# Changing a nanobody against a Chromobacterium XRE family regulator

The surface that the binder covers is made of two helical stretches and their adjoining loops, where small alanine side chains lie among charged glutamate, aspartate, lysine and arginine residues. It belongs to an XRE family transcriptional regulator from Chromobacterium, and the sequence used may be a single domain of that protein. The binder is a nanobody (VHH) of 120 residues.

Target sequence: MKLNTMTAQERKALAEAAGTDHVYLYQCGAGLRKPSPDLCRRIVKADPRFLLSDLRPDIWDANTSVAVSSNDECMNSEVQS

Starting nanobody sequence: QVQLQESGGGLVQPGGSLRLSCAASGSISNIYLEGWYRQTPGNQRELVATIGMSGFINYADSLKGRFTISRENAENTVYLQMNSLKPEDTAIYYCKYIIFDSGSGLPTYWGQGTQVTVSS

This is the structural model for those sequences.
Amino acid sequence: MKLNTMTAQERKALAEAAGTDHVYLYQCGAGLRKPSPDLCRRIVKADPRFLLSDLRPDIWDANTSVAVSSNDECMNSEVQS
Amino acid sequence: QVQLQESGGGLVQPGGSLRLSCAASGSISNIYLEGWYRQTPGNQRELVATIGMSGFINYADSLKGRFTISRENAENTVYLQMNSLKPEDTAIYYCKYIIFDSGSGLPTYWGQGTQVTVSS
Repeated sequence: MKLNTMTAQERKALAEAAGTDHVYLYQCGAGLRKPSPDLCRRIVKADPRFLLSDLRPDIWDANTSVAVSSNDECMNSEVQS
Repeated sequence: QVQLQESGGGLVQPGGSLRLSCAASGSISNIYLEGWYRQTPGNQRELVATIGMSGFINYADSLKGRFTISRENAENTVYLQMNSLKPEDTAIYYCKYIIFDSGSGLPTYWGQGTQVTVSS
């Protein structure tokens, strides 16, 4: 799920659910800002259609078991990328 | 296709408590957000509390600690427990559902409202 595919109404609903500002979400989806790791976690909790790797692929990689986002593997897995 | 029925409002003295209920019926598949809003005459509806699909809760800052939102998944019912009520909490309280609808994005449904009156 990507922020830039959301309508204005959908962004307002997500902002309401995640406790953030809908203009900030627009800026994140437009590439003008990067959502913080804390905001990313709140977004995923509010709307499980999002993955942490969808929001910050520079922090969370869906193709590796990077410990930043997964609890199934130790921090040792992150050195393989 | 979704109908909402609020209940539990009424007249209460300052310092009292009420529990509002909102039962949803109709074609409910996936709920995006459930919430409570309130409105006084001449003003727009204001946020009280929301609970998201994963259980993430957001409160209006001024109401945090006095009001508690919860839900009963098996009953499609959302509750608002209101404690330490004050005269300024007097309002019509509305429940809100946002659901997934593949053809319509995230349609919003509102209840009819339930009156809460806090007066000595």

Every structure and every effect on binding described here is computed, and none is measured. Residues are numbered sequentially along each chain, without an antibody numbering scheme. All changes are in the nanobody, and each round is built on and compared with the current lead, the best design so far. At first this is the starting design, which the model cannot place on the target with confidence.

## Round 1: Tyr32Phe/Met53Trp

Tyr32 in CDR1 loses its hydroxyl, and Met53 in CDR2 becomes a bulky tryptophan. Neither original residue has a known partner. Predicted affinity decreases. The variant also lacks a reliable pose, so contacts cannot explain the loss.

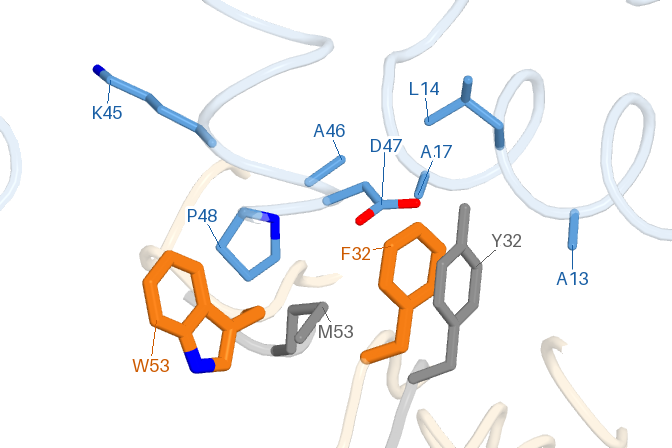
Tyr32Phe/Met53Trp with target Ala13, Leu14, Ala17 and Lys45 to Pro48, showing old side chains in gray, new ones in orange and target residues in blue. Each close-up shows one of several predicted models, with close polar atoms joined by dashes; the text follows the consensus of the predictions, so the two can differ.

## Round 2: Ser54Arg

Ser54 in CDR2, which has no established contacts, becomes a long, positively charged arginine. Predicted affinity is essentially unchanged, and the lead stands. Arg54 does lie against target Lys45 and Pro48, but any benefit from packing may be offset by placing one positive charge near another.

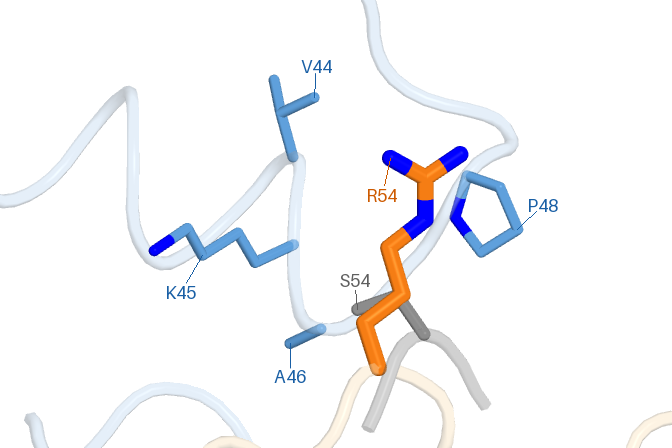
Ser54Arg beside target Val44, Lys45, Ala46 and Pro48.

## Round 3: Tyr32Trp/Leu106Lys

The ring at position 32 grows, while Leu106 in CDR3 becomes a charged lysine. The lead offers no dependable contacts for either position. By the model, this variant is less likely to bind. Its placement remains uncertain, and the two effects cannot be separated.

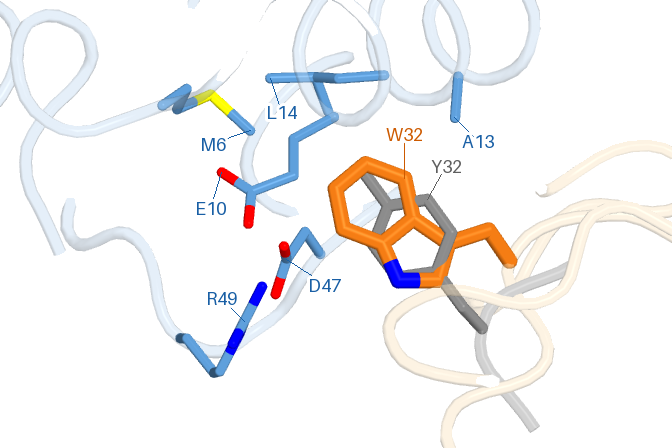
Tyr32Trp with target Glu10, Ala13, Leu14, Asp47 and Arg49.

## Round 4: Tyr32Phe/Gly105Lys

Phenylalanine at position 32 is paired with a lysine in place of the flexible Gly105 of CDR3, again with no prior contacts to go on. The result is inferior by the score. No convincing complex emerges to show why.

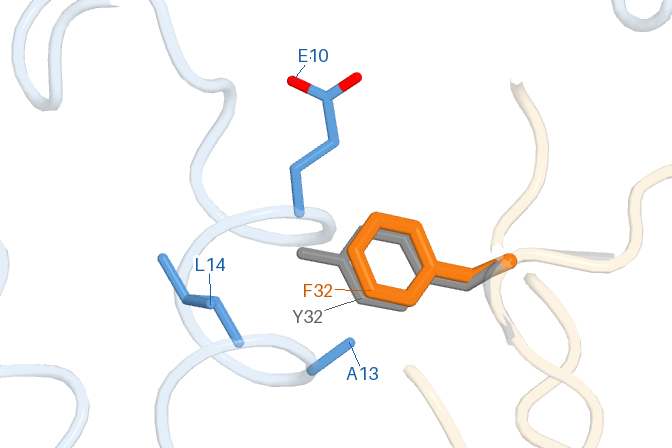
Tyr32Phe near target Glu10, Ala13 and Leu14, with the old binder laid onto the new pose.

## Round 5: Tyr32Gln/Phe100Leu

Two aromatic residues without assigned partners are replaced, Tyr32 by a polar glutamine and Phe100 in CDR3 by an aliphatic leucine. Predicted affinity falls. The binder still has no settled position, leaving the cause open.

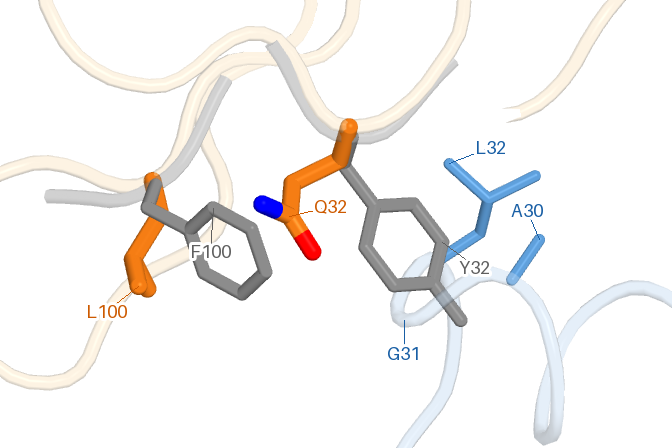
Tyr32Gln/Phe100Leu near target Ala30, Gly31 and Leu32, with the old binder superposed on the new pose.

## Round 6: Tyr32Phe/Phe56His

Tyr32Phe now accompanies a smaller, more polar ring at Phe56 in CDR2, whose partners are equally unknown. The model rates the pair less likely to bind than the lead. It yields no trustworthy contacts for either new residue.

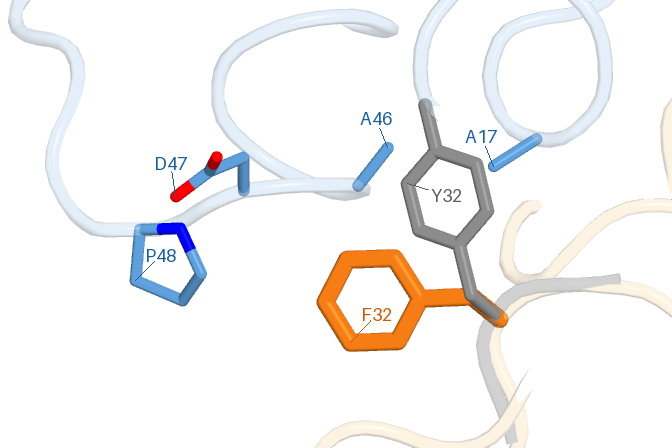
Tyr32Phe near target Ala17, Ala46, Asp47 and Pro48, with the old binder laid onto the new pose.

## Round 7: Phe100Ile

Phe100, still without a defined partner, becomes a branched isoleucine. By the score the two designs are about level, and the change is not kept. With neither confidently placed, this says little about what the ring does at an interface.

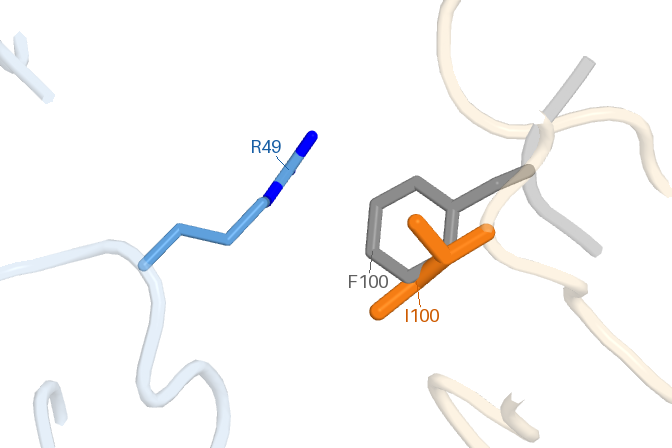
Phe100Ile beside target Arg49.

## Round 8: Tyr32Ile

Isoleucine removes both the ring and the hydroxyl of Tyr32, whose contacts remain undefined. Predicted affinity decreases. There is no dependable pose, but this single change suggests that hydrophobic bulk is not enough here.

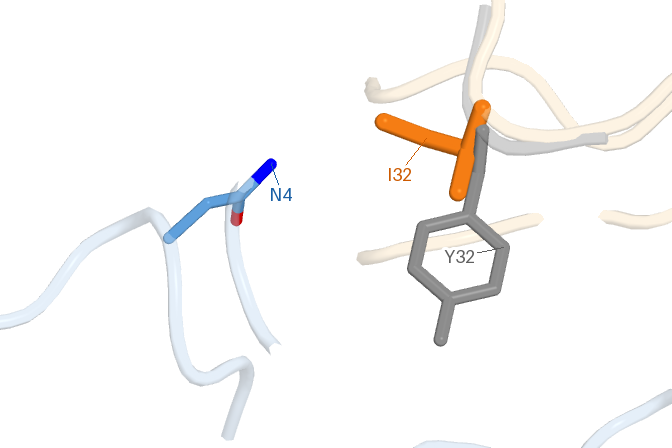
Tyr32Ile near target Asn4, with the old binder superposed on the new pose.

## Round 9: Tyr32Phe

Tyr32, still with no assigned contacts, loses only its hydroxyl. The variant is inferior by the score. Although it too is not reliably placed, the comparison points to a role for the hydroxyl, and this change may account for some of the losses in rounds 1, 4 and 6.

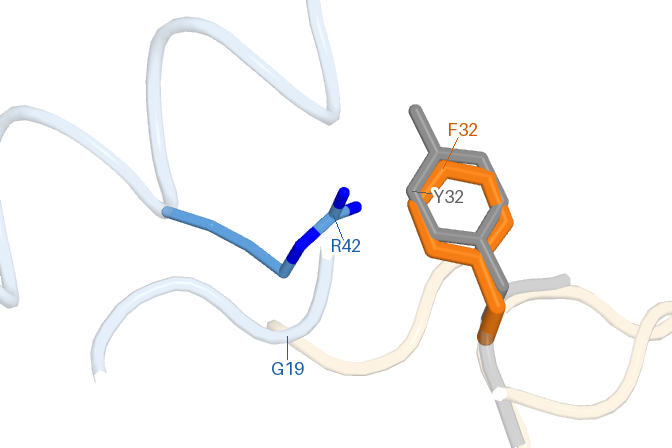
Tyr32Phe near target Gly19 and Arg42, with the old binder laid onto the new pose.

## Round 10: Gly52Ser

Gly52 in CDR2, with no known contacts, gains a small hydroxyl-bearing side chain. Predicted affinity increases greatly, and the variant becomes the current lead.

The binder now has a confident pose, in which Ser52 packs against target Ala46 and hydrogen bonds to its backbone. Alanine leaves the nearby main chain accessible, and serine is probably short enough to reach it without holding the surfaces apart. Replacing glycine may also steady the loop.

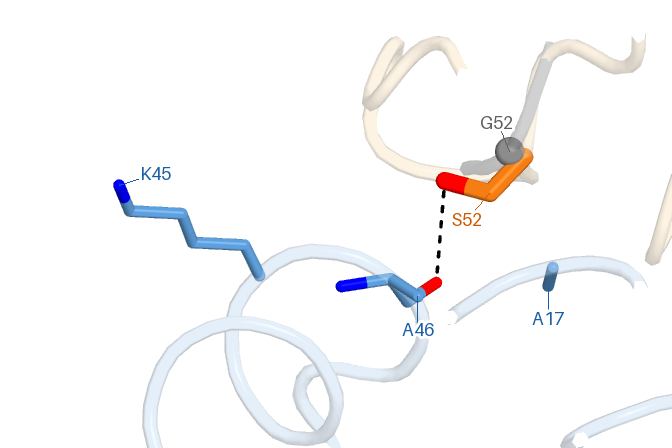
Gly52Ser with target Ala17, Lys45 and Ala46.

## Round 11: Ser54Ile/Phe56Tyr

Ser54, which hydrogen bonds to the backbone of target Lys45 and touches Pro48, becomes isoleucine. Phe56, resting on target Arg42, Lys45 and Ala46, gains a hydroxyl. By the model, binding becomes less likely.

Tyr56 keeps the same partners, and Ile54 packs against target Lys45 and Pro48 without the hydrogen bond. Binder Leu47 gains contact with target Glu16, but Ser52 loses its bond to target Ala46. The added packing apparently fails to repay the lost backbone bonds, though either change could be responsible.

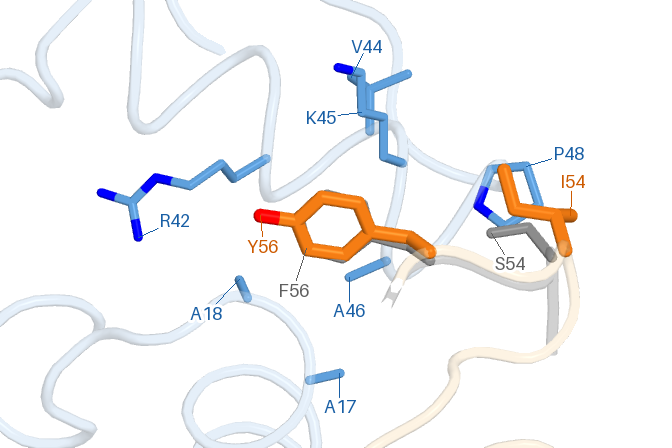
Ser54Ile/Phe56Tyr with target Arg42, Lys45, Ala46 and Pro48.

## Round 12: Tyr32Arg/Asn58Thr

In the lead, Tyr32 packs against target Ala13 and Asp47 and hydrogen bonds to the latter, while Asn58 in CDR2 bonds to the backbone of target Glu16. They become arginine and threonine. Predicted affinity drops sharply, and the confident pose is lost.

Arginine could in principle pair with aspartate, but may not reproduce the fit of a flat ring with a hydroxyl at its tip. The shorter threonine may also fall short of the target backbone.

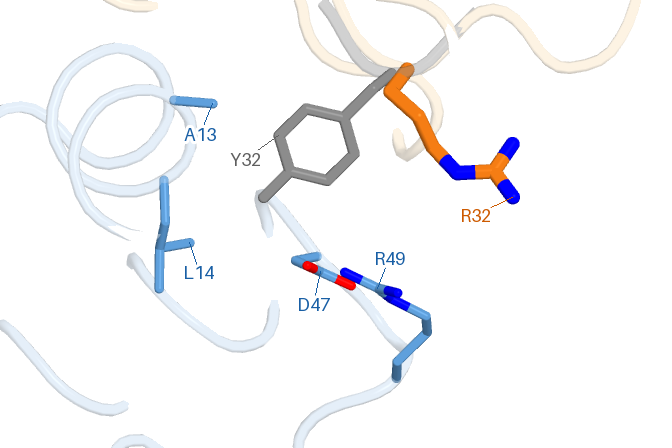
Tyr32Arg with target Ala13, Leu14, Asp47 and Arg49, the variant laid onto the earlier design's pose.

## Round 13: Tyr32Ile/Ser52Leu

Aliphatic side chains replace Tyr32 and Ser52, which hydrogen bond to target Asp47 and the backbone of target Ala46, respectively. The variant is far inferior by the score and can no longer be placed reliably. Neither new side chain can hydrogen bond, and leucine may crowd Ala46. Tyr32Ile was already unfavorable in the starting design, so the loss cannot be assigned to Leu52 alone.

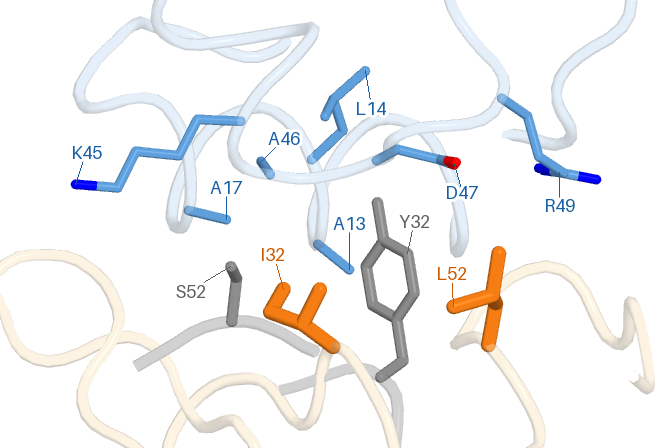
Tyr32Ile/Ser52Leu with target Ala13, Leu14, Ala17, Ala46 and Asp47.

## Round 14: Leu33Met/Leu106Arg

Leu33 in CDR1, which touches target Ala17, becomes methionine. Leu106, which packs against target Glu10 and bonds through its own backbone to target Gln9, becomes arginine. The model finds this variant much less likely to bind, and gives it no firm pose. A positive charge near Glu10 looks attractive, but the leucines may matter more for their shape against the helix. Their separate contributions are unresolved.

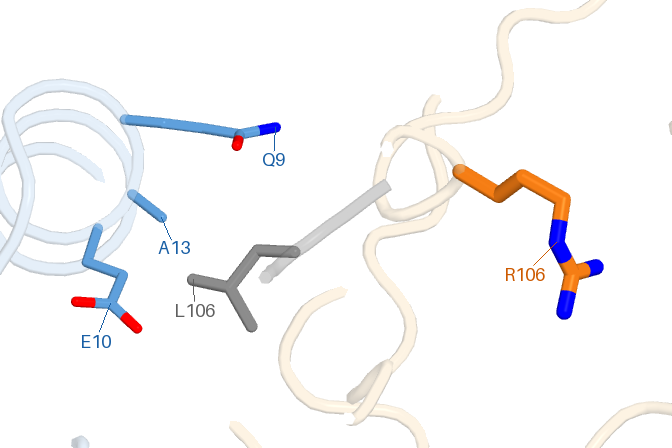
Leu106Arg with target Gln9, Glu10 and Ala13, the variant superposed on the earlier design's pose.

## Round 15: Met53Ile/Ser54Gly

Met53 and Ser54 both touch target Pro48, and the serine also bonds to the backbone of target Lys45. They become isoleucine and glycine. Predicted affinity increases, and both changes pass into the new lead.

Ile53 only grazes target Ala46, Asp47 and Pro48, while Gly54 forms a backbone-to-backbone hydrogen bond with Ala46. Binder Leu33 gains contact with target Glu16, although Thr50 and Asn58 lose their bonds to that residue's backbone. Glycine plausibly lets the two main chains approach more closely, but a contribution from Ile53 cannot be excluded.

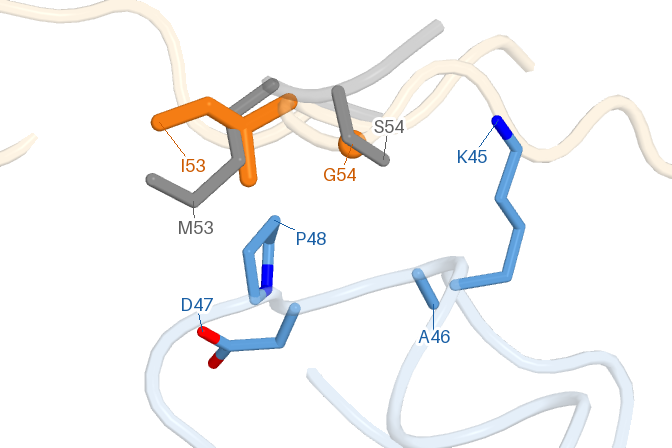
Met53Ile/Ser54Gly with target Lys45, Ala46, Asp47 and Pro48.

## Round 16: Phe56Met/Ser104Gly

Phe56, now against target Ala18, Arg42, Lys45 and Ala46, becomes a flexible methionine. Ser104 in CDR3, which has no lasting contact, becomes glycine. The pair is superior by the score and is carried forward.

Met56 retains all those partners except Ala18, and Gly104 just brushes target Glu10. Binder Asn58 now bonds to the backbone of target Glu16 and Ala17, and binder Lys96 packs against Glu16. A more pliable side chain at 56 or a freer CDR3 may let the binder settle against the helix, but neither change is tested alone.

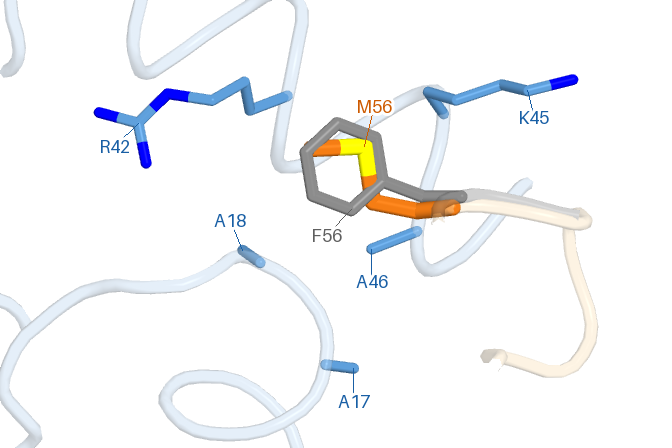
Phe56Met with target Ala17, Ala18, Arg42, Lys45 and Ala46.

## Round 17: Leu33Ile

Leu33, lying against target Glu16 and Ala17, is exchanged for its isomer isoleucine. Predicted affinity decreases.

Ile33 keeps both partners and adds target Ala13, yet packing is lost elsewhere: binder Tyr32 leaves target Leu14, Lys96 leaves Glu16, and Leu106 leaves Ala13. Branching closer to the backbone probably shifts how the binder sits on the helix, at a cost to the other contacts.

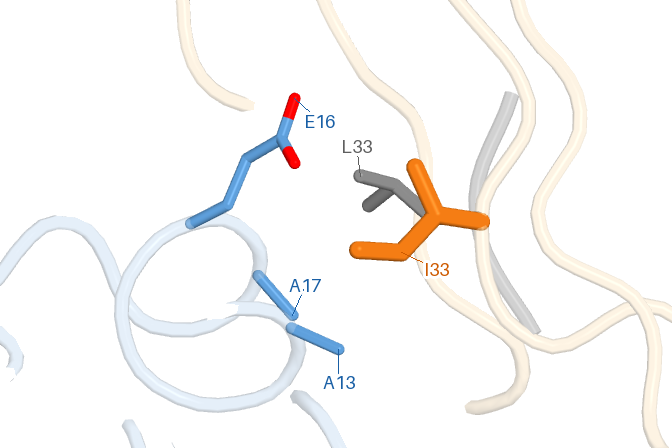
Leu33Ile with target Ala13, Glu16 and Ala17.

## Round 18: Leu33Gly/Ser52Phe

Leu33 gives up the side chain that touches target Glu16 and Ala17. Ser52, which packs against target Ala17 and Ala46 and bonds to the Ala46 backbone, becomes phenylalanine. By the model, the variant is far less likely to bind.

Gly33 makes no stable contact, and Phe52 takes over the packing against Glu16 and Ala17 while leaving Ala46. Binder Tyr32 loses target Leu14, Lys96 loses Glu16, and Gly54 loses a backbone hydrogen bond to target Lys45. The ring seems to fill some of the vacated space without restoring the original fit.

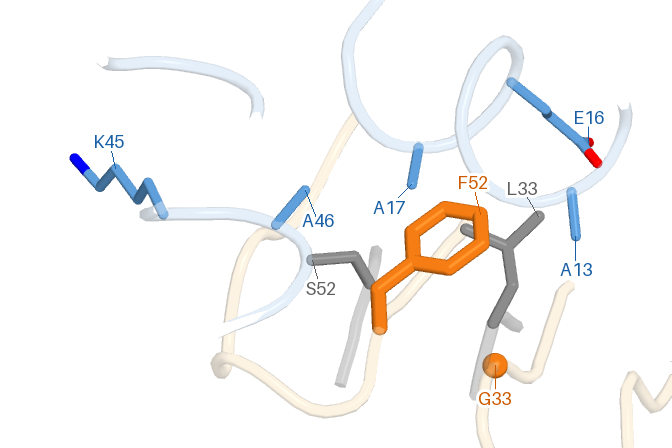
Leu33Gly/Ser52Phe with target Ala13, Glu16, Ala17, Lys45 and Ala46.

## Round 19: Glu34Met

Glu34 in CDR1, which makes no consistent contact with the target, becomes an uncharged methionine. Predicted affinity holds about steady, and the lead is retained. Met34 likewise finds no partner, which probably explains the indifference, although binder Lys96 no longer packs against target Glu16.

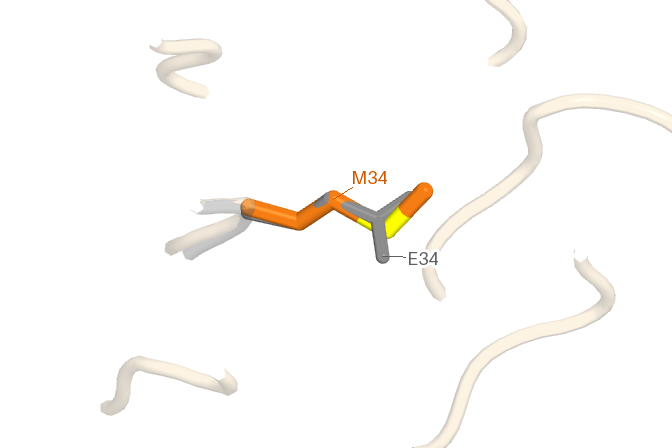
Glu34Met, with no target residue close enough to be drawn.

## The final design

The best design overall is the lead from round 16, carrying Gly52Ser/Met53Ile/Ser54Gly/Phe56Met/Ser104Gly. It is far superior to the start by the score, and its interface is predicted with confidence.

Final nanobody sequence: QVQLQESGGGLVQPGGSLRLSCAASGSISNIYLEGWYRQTPGNQRELVATISIGGMINYADSLKGRFTISRENAENTVYLQMNSLKPEDTAIYYCKYIIFDSGGGLPTYWGQGTQVTVSS

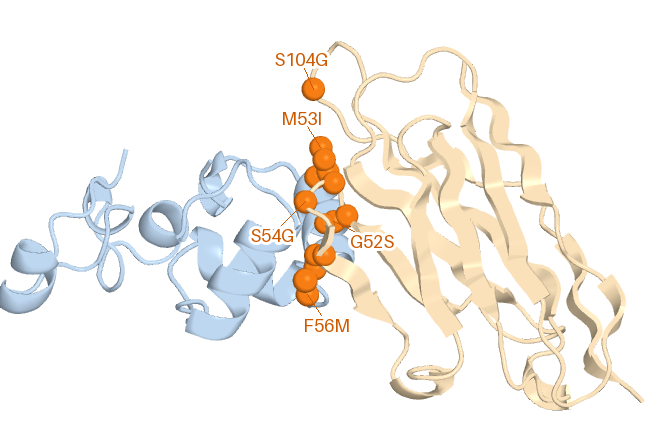
The whole final complex, with the target in pale blue, the binder in pale orange and side chains that differ from the start as orange spheres.

## What this target wants from a binder

Around target Lys45 and Ala46, the predictions favor small residues that reach the backbone. Binder Ser52 packs against target Ala17 and Ala46 and bonds to the Ala46 main chain, and it is the only isolated change that raises predicted affinity. Binder Gly54 bonds through its backbone to Lys45 and Ala46, while Met56 lays a flexible nonpolar chain across these two and Arg42. Support for both comes from paired changes.

Along the helix from target Gln9 to Ala17, the predictions favor well-shaped hydrophobic side chains. Binder Leu33 covers Glu16 and Ala17, Ile98 touches Ala13, and Leu106 covers Glu10 and Ala13 while its backbone bonds to Gln9. Binder Tyr32 links the two parts of the site, packing against target Ala13 and Leu14 and hydrogen bonding to Asp47, a role that appears to need both ring and hydroxyl. Nearby, binder Phe100 rests on target Arg49.

Target Glu16 draws polar partners: a salt bridge from binder Lys96, a hydrogen bond from framework Tyr37, and packing from Thr50. These three positions are never varied. Binder Asn58 adds bonds to the backbone of target Glu16 and Ala17.

The predictions argue against replacing Tyr32 or putting isoleucine at 33. With less certainty, since the changes come in pairs, they also disfavor bulky hydrophobic residues at 52, methionine or glycine at 33, and a positive charge at 106.